# Fitting a nanobody around a tyrosine on an Hsp90 activator homologue

A tyrosine on one of the target's loops sits in the thick of this binding site, with several residues of the nanobody's CDR3 gathered around it. The target is an Activator of Hsp90 ATPase homologue 1/2-like C-terminal domain-containing protein from the Terrabacteria group. Every structure and binding outcome here is a prediction, with no experimental measurement behind it.

Target sequence: MEESLDLGEMSFERVFNAPRDVVFRCMTTPADLCHFWGPAGVSAPIEKMKIELRPGGAFETVMINDATGEEYPSIGEVLEVSEPTRLVCGEKVSDDPTQPAMTTAIDFYDLGDGTTRTVTVQSNVPAMYRSPEARAGMESSFEEFDRYLASLV

Starting nanobody: QVQLVESGGGSVQAGGSLRLSCAASGYSLRNFLVAWFRQAPGKGDERVAVINTGDGSTNYADSVKGRFTISQDNAKNTVYLQMNSLKPEDTALYYCASGMVYFPSAGQPNWGQGTQVTVSS

The predicted pose of the binder on its target:
Amino acid sequence: MEESLDLGEMSFERVFNAPRDVVFRCMTTPADLCHFWGPAGVSAPIEKMKIELRPGGAFETVMINDATGEEYPSIGEVLEVSEPTRLVCGEKVSDDPTQPAMTTAIDFYDLGDGTTRTVTVQSNVPAMYRSPEARAGMESSFEEFDRYLASLV
Amino acid sequence: QVQLVESGGGSVQAGGSLRLSCAASGYSLRNFLVAWFRQAPGKGDERVAVINTGDGSTNYADSVKGRFTISQDNAKNTVYLQMNSLKPEDTALYYCASGMVYFPSAGQPNWGQGTQVTVSS
């Protein structure tokens, strides 16, 4: 079967009610990530995370379906990091060796009022992940993060 | 061990109907995006329908809107594509894919091998 190379770009913007260094730390620290990482009905155990916050470092997690125990590893690599302003990760989302890695670049902006604006740009995104339904899945994860950040006060 | 298998393809005259199935084994389709794609001879792939199996939301390509319906049966771990009012231009290899998308990452999609649909005038 021939896989589609219809790759594109997605972007997301969200304001989080927390200081920039807190938002950045939560997105890069296993002890925080395990509380909001993944869609509803899926767990991301801290003991299966490996995050090495430097260019070429790992950004690896394992998602577990709560109902079945099925595991879904994500093998990411840190491509760029400027703490606390920018993080870029790459991951393979295809077995096709000619398909470039999907990349996710997050810029963090301090708004000066205790909140943080993030701008996320994903590149080389397969067509199935560029739908309104895929966007809704991403935004649901933002809502989980909102809840986690609120719990820290 | 993870597998998606399509079925239900075949030959039909214009105006007819077919129902395609996309059955997963080795994992649950719960809380996944599932999409149907088609590849016609000499053309690139077209995403014809998408369902979010978590909330049931759906989306369709303009070329099939009103004629095709995507649906799910979580008990059978299966997603369907009901194709009505078929036209010769709907002739293609139809295949499904599933993927998990979450901020800021995504899971590697699982792809089916496809089922041929041929619509004669």

Numbering runs sequentially along each chain, with no antibody scheme. The tyrosine is the target's Tyr129. The binder's CDR3 also reaches target residues Trp37, Met138 and Val93, while CDR1 lies near Ala40 and Tyr72, and CDR2 meets a helix at Glu133. Each step makes changes to the parent sequence, the best design up to that point.

## CDR1 and the Pro39 loop

Step 1 makes R30S and N31F, and the model says they strengthen the interface. Binder position 30 has no stable contact before or after. Asn31 hydrogen-bonds to the backbone of the target's Ala40, whereas Phe31 lies against Pro39, Gly41 and Val42, and the binder's Met100 gives up Pro39. A ring plausibly suits this small, nonpolar patch, though neither change is tested alone. Both are carried forward.

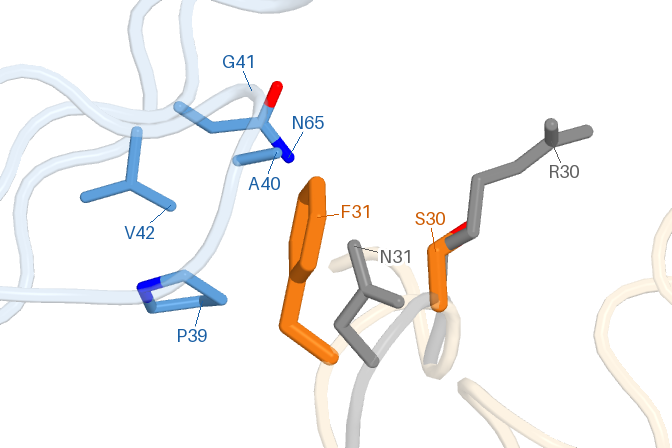
N31F and R30S near Pro39, Ala40, Gly41 and Val42, with old side chains in gray, new ones in orange and target residues in blue. Dashes in these pictures mark polar contacts in a single prediction; only those that persist from model to model count as bonds in the text.

## Around Glu133 and Met128

Step 2 pairs V50W with S98T, and the variant is predicted to perform far worse than the parent sequence. In the parent, Val50 rests on the target's Glu133 and Ser98 grazes Met128. The variant has no reliably modelled binding position, so crowding by tryptophan is only a guess. Both changes are dropped.

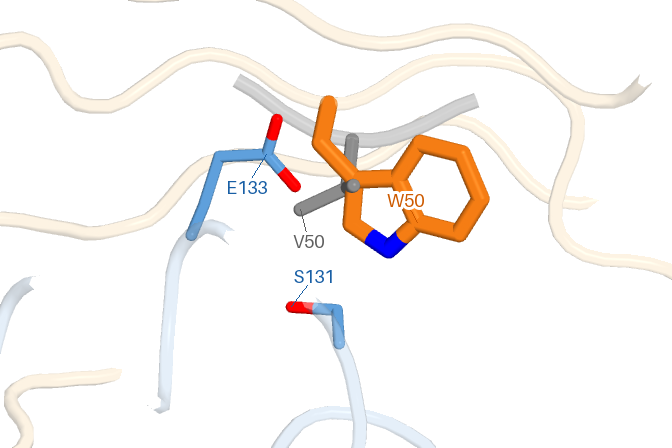
V50W beside the target's Ser131 and Glu133.

Bearing T58K, M100V and P109I in step 3, the binder is expected to bind about as strongly as before. Lys58, like the threonine, hardly reaches the target's Glu133. Val100 exchanges contact with Tyr72 for Met63 and a backbone hydrogen bond to Tyr129. Ile109 keeps proline's contacts with Met128 and Tyr129, adds Pro126, and bonds backbone to backbone with Val93. The new contacts bring no net gain, and the parent sequence stays.

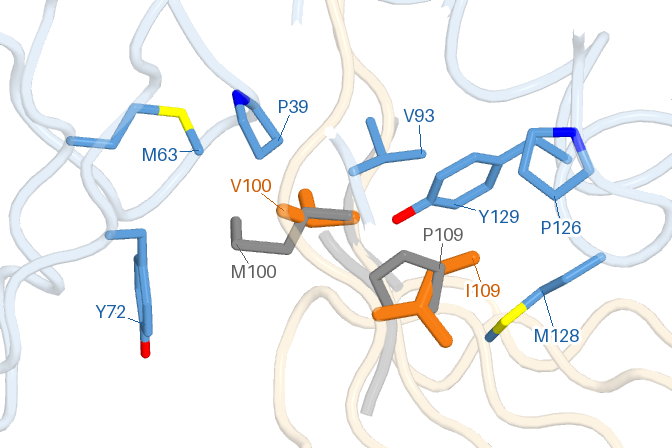
P109I and M100V among the target's Met63, Tyr72, Val93, Pro126, Met128 and Tyr129.

In step 4, our calculations indicate that L33M disfavors complex formation. Both side chains lean on the target's Glu133 and Ala134, so the contacts don't explain the loss. Methionine's flexibility may cost more to restrain. Leu33 stays.

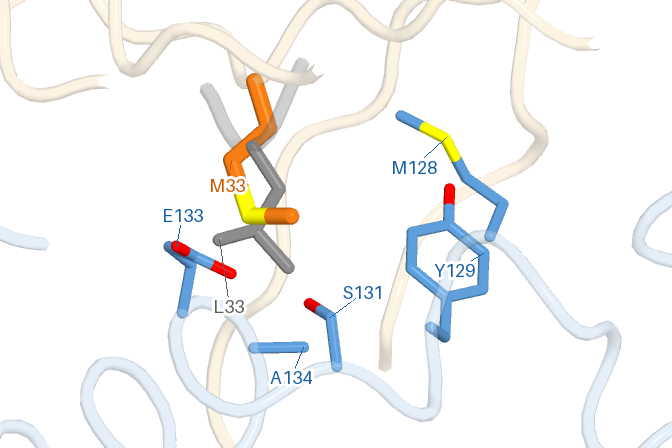
L33M near the target's Tyr129, Glu133 and Ala134.

## CDR3 from Met138 to Val93

The model says step 5, N52L with F103Q, weakens the interface. Leu52 settles against the target's Glu133, which asparagine only brushes. Phe103 occupies a hydrophobic pocket formed by the target's Met27, Ile106, Thr120, Met138 and Phe142, while Gln103 lies against Trp37 and Met63 instead. Leaving that pocket without adequate compensation may be the cost. Neither change is kept.

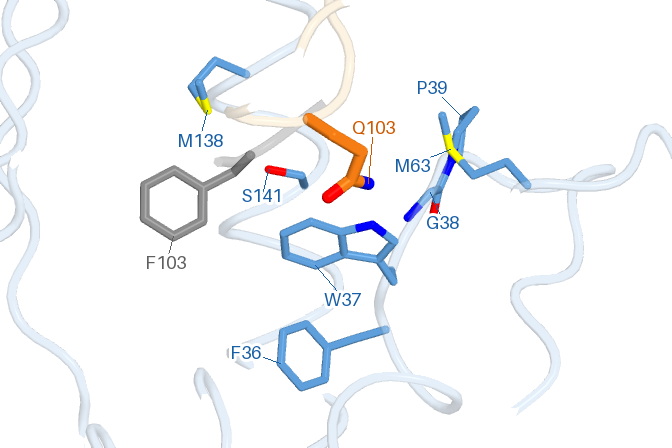
F103Q with the target's Trp37, Met63, Met138 and Ser141.

Step 6 tries P109I alone, and the variant is computed to outperform the parent sequence. Ile109 again adds the target's Pro126 and the backbone hydrogen bond with Val93, although the binder's Gln108 loses Ser94. Proline has no backbone NH to donate, so replacing it probably enables that bond. P109I is carried forward. Its companions in step 3 apparently cancelled its benefit there.

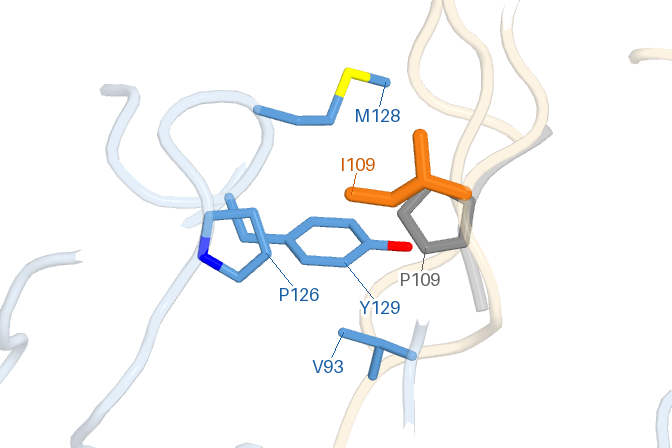
P109I beside the target's Val93, Pro126, Met128 and Tyr129.

Bearing V50I and I109F in step 7, the binder is predicted to bind much less strongly. Phe109 touches the same target residues as isoleucine but loses the backbone bond with Val93. Ile50 still meets Glu133, yet the binder's Asn59 loses its hold on Pro132 and Glu133. Either larger side chain could be nudging the binder out of register, and both are discarded.

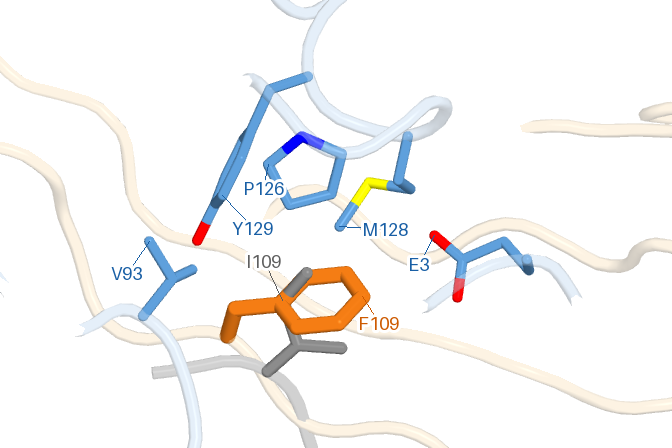
I109F against the target's Val93, Pro126, Met128 and Tyr129.

## The strands and loops around Tyr72 and Glu91

Our calculations indicate that step 8, combining S98E, S105R and G107L, is roughly neutral for complex formation. Glu98 stays at the fringe of the target's Met128. Ser105 hydrogen-bonds to Glu91, whereas Arg105 forms a salt bridge with it, leans on Trp37, and bonds to Ser74 and the Phe59 backbone. Leu107 keeps the backbone bond to Tyr129 and adds Tyr72 and Ser74. The cost of stripping water from charged groups may offset these additions. The parent sequence stands.

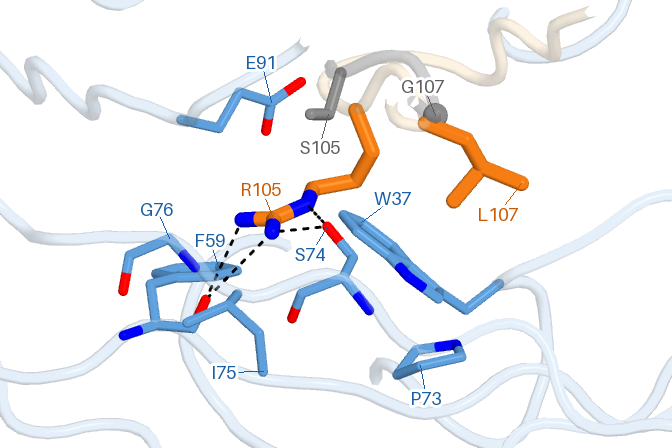
S105R and G107L near the target's Trp37, Phe59, Ser74 and Glu91.

Step 9 brings F32Q and G99V, and the model says they greatly weaken the interface. Gln32 scarcely reaches the target's Tyr72, against which Phe32 rests. Val99 gains contact with Met128, but backbone bonds from the binder's Met100 to Tyr129 and Phe103 to Ser141 disappear. Lost aromatic packing, a CDR3 reshaped without its glycine, or both could be responsible. Neither change survives.

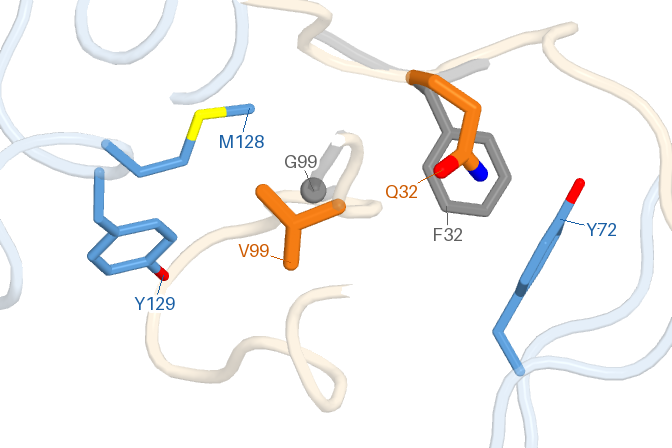
G99V and F32Q with the target's Tyr72, Met128 and Tyr129.

With S28T and Q108R in step 10, the variant is predicted to perform better than the parent sequence. Thr28 retains serine's backbone bond to the target's Glu70 and adds a side-chain hydrogen bond to it. Arg108 turns glutamine's hydrogen bond with Asp95 into a salt bridge, and touches Ser94 as well as Val93. Both offer sensible partners to acidic residues, so the credit can't be divided. Both are carried forward.

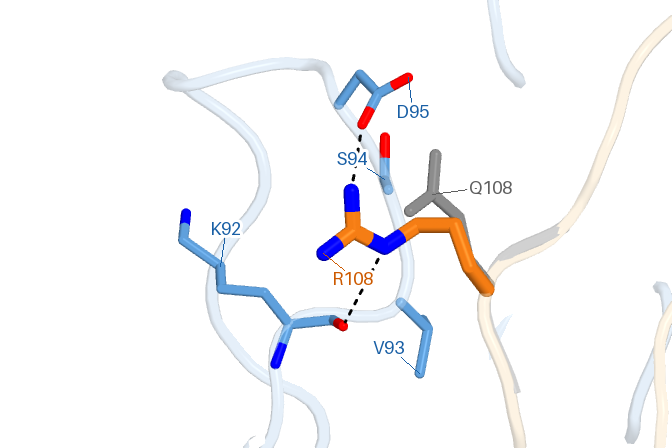
Q108R beside the target's Val93, Ser94 and Asp95.

## CDR3 between Trp37 and Tyr129

Bearing Y102F and A106P in step 11, the binder is expected to bind less strongly. Without the hydroxyl, Phe102 loses the hydrogen bond to the target's Ser74 and lies on Gly38, Pro39 and Met63. Pro106 touches Met102 and Tyr129 just as alanine does, but the binder's Met100 loses its backbone bond to Tyr129. In this setting, the new packing seems not to repay the lost bonds. The parent sequence is retained.

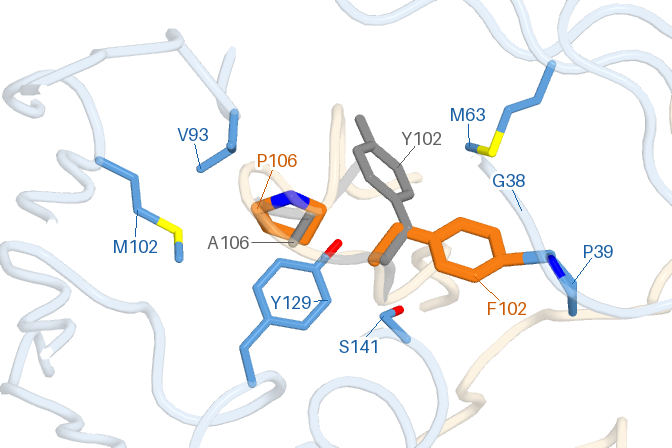
Y102F and A106P among the target's Gly38, Pro39, Met63, Met102 and Tyr129.

In step 12, our calculations indicate that T28L with F103W disfavors the complex. Leu28 gives up hydrogen bonding to the target's Glu70 and touches Thr68 instead. Trp103 stays in the hydrophobic pocket, reaching Phe16 and hydrogen-bonding to Thr120. The loss at Glu70 is the more visible explanation, though the larger ring may also fit poorly. Both are dropped.

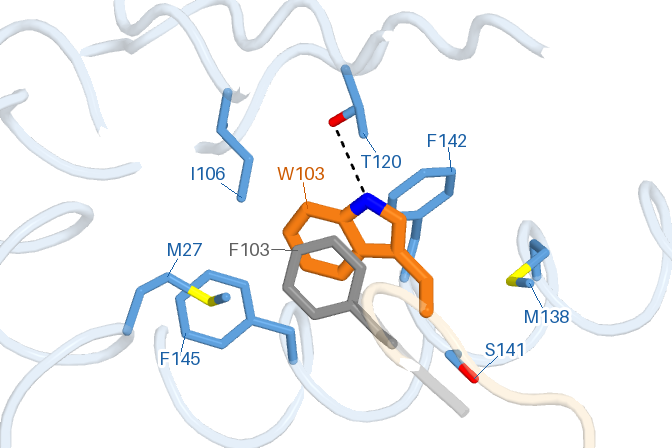
F103W among the target's Met27, Thr120, Met138 and Phe142.

The model says step 13, with Y27R, F103Y and R108F, severely weakens the interface. No trustworthy bound arrangement emerges, so only the old contacts can guide us. Tyr27 barely meets the target's Glu70, Phe103 sits among nonpolar residues that may not welcome a hydroxyl, and Arg108 makes a salt bridge to Asp95 that phenylalanine cannot. None of these changes is kept.

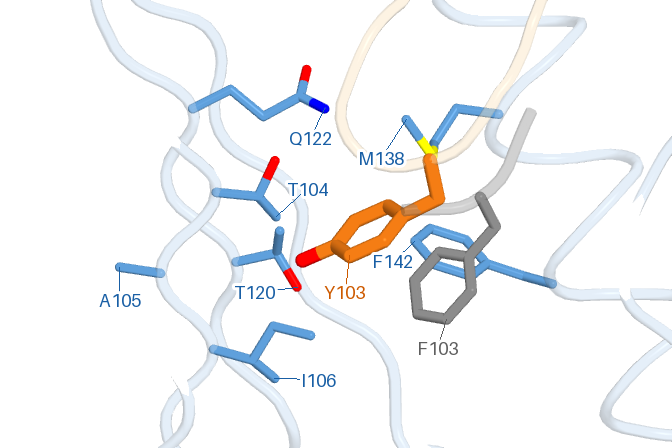
F103Y, with the variant laid onto the earlier design's pose, near the target's Ile106, Thr120, Met138 and Phe142.

Step 14 combines Y102F, F103P and A106P, and the variant is computed to beat the parent sequence. Pro103 leaves the target's Met27 and Phe142, lying instead on Tyr129, Ala134, Gly137 and Met138 with a backbone bond to Gln122. Phe102 trades Ser74 for Trp37, Gly38, Pro39 and Ser141 while keeping Met63, and Pro106 holds alanine's contacts. Elsewhere in the binder, Leu33 and the Gly99 backbone engage Tyr129, and Pro104 reaches Met138.

This variant differs from step 11 only by F103P, so that change reverses the outcome in this background. With Pro103, Pro104 and Pro106, the loop may be stiffened into a shape that fits well without filling the pocket. All three changes are carried forward.

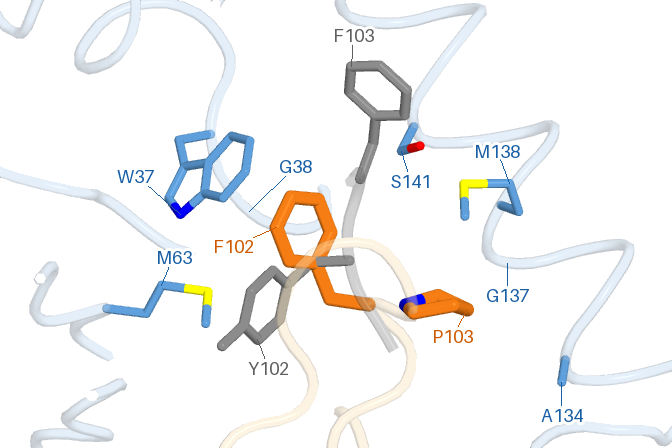
F103P and Y102F, with the old binder laid onto the new pose, near the target's Trp37, Met63, Ala134, Gly137 and Met138.

## CDR1 and CDR3 near Tyr72

Bearing F32L, S98F and S105R in step 15, the binder is predicted to bind far less strongly. Leu32 loses contact with the target's Tyr72, and Phe98 merely skims Met128. Arg105 forms a salt bridge to Glu91 and touches Cys89, but gives up serine's contacts with Trp37 and Ser74. The binder's Leu33 also slips off Tyr129. As in step 9, a large loss accompanies the removal of Phe32, which is suggestive but doesn't isolate it. The changes are discarded.

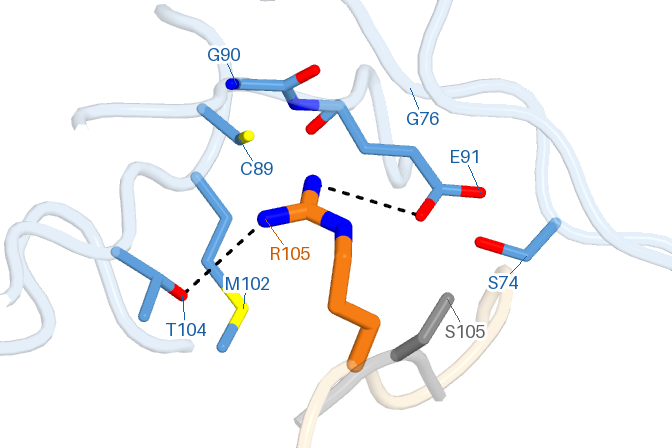
S105R near the target's Ser74, Cys89 and Glu91.

In step 16, our calculations indicate that F31M is about neutral for complex formation. Met31 keeps the target's Gly41, Val42 and Asn65 but loses Pro39, and the binder's Leu33 loses Glu133. A sizeable nonpolar side chain seems sufficient here, aromatic or not. The parent sequence keeps Phe31.

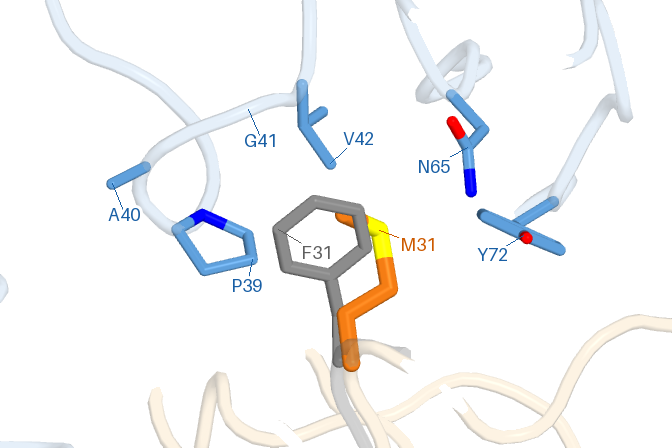
F31M beside the target's Pro39, Gly41, Val42 and Asn65.

## What this target wants

The best design comes from step 14 and carries S28T, R30S, N31F, Y102F, F103P, A106P, Q108R and P109I. It is predicted to bind far better than the starting nanobody, with a confidently modelled interface.

Final nanobody: QVQLVESGGGSVQAGGSLRLSCAASGYTLSFFLVAWFRQAPGKGDERVAVINTGDGSTNYADSVKGRFTISQDNAKNTVYLQMNSLKPEDTALYYCASGMVFPPSPGRINWGQGTQVTVSS

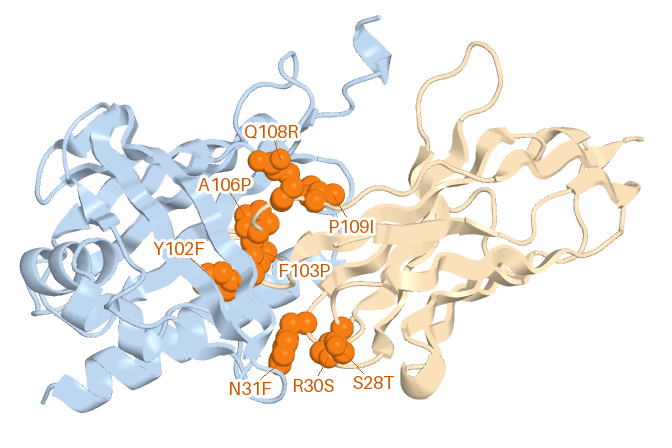
The final complex, with the target in pale blue, the binder in pale orange and side chains that differ from the start as orange spheres.

The predictions favor a CDR3 that combines close nonpolar packing with backbone hydrogen bonds. The binder's Gly99 and Met100 bond to the target's Tyr129, while Pro103 and Pro106 pack against it. Phe102 and Pro104 cover Trp37, and the small, polar Ser105 meets Ser74 and Glu91. Phe102 and Pro106 are favored only in company with Pro103. Isoleucine at 109 is the clearest single gain, offering an aliphatic side chain to Pro126 and Met128 and a backbone partner to Val93.

At the edges, the favored binder has a hydrogen-bonding side chain at 28 for the target's Glu70 and a positive charge at 108 for Asp95. CDR1 supplies phenylalanine or methionine at 31 for Gly41 and Val42, an aromatic ring at 32 for Tyr72, and leucine rather than methionine at 33 for the Glu133 helix.

The predictions discourage enlarging binder residues Val50, Gly99 or Ile109, replacing Phe32, and putting glutamine, tyrosine or tryptophan at 103, although each warning comes from changes made in combination. Arginine at 105 brings no predicted gain in either combination tried, despite its salt bridge. On this surface, extra contacts appear to help only when the loops keep their fit.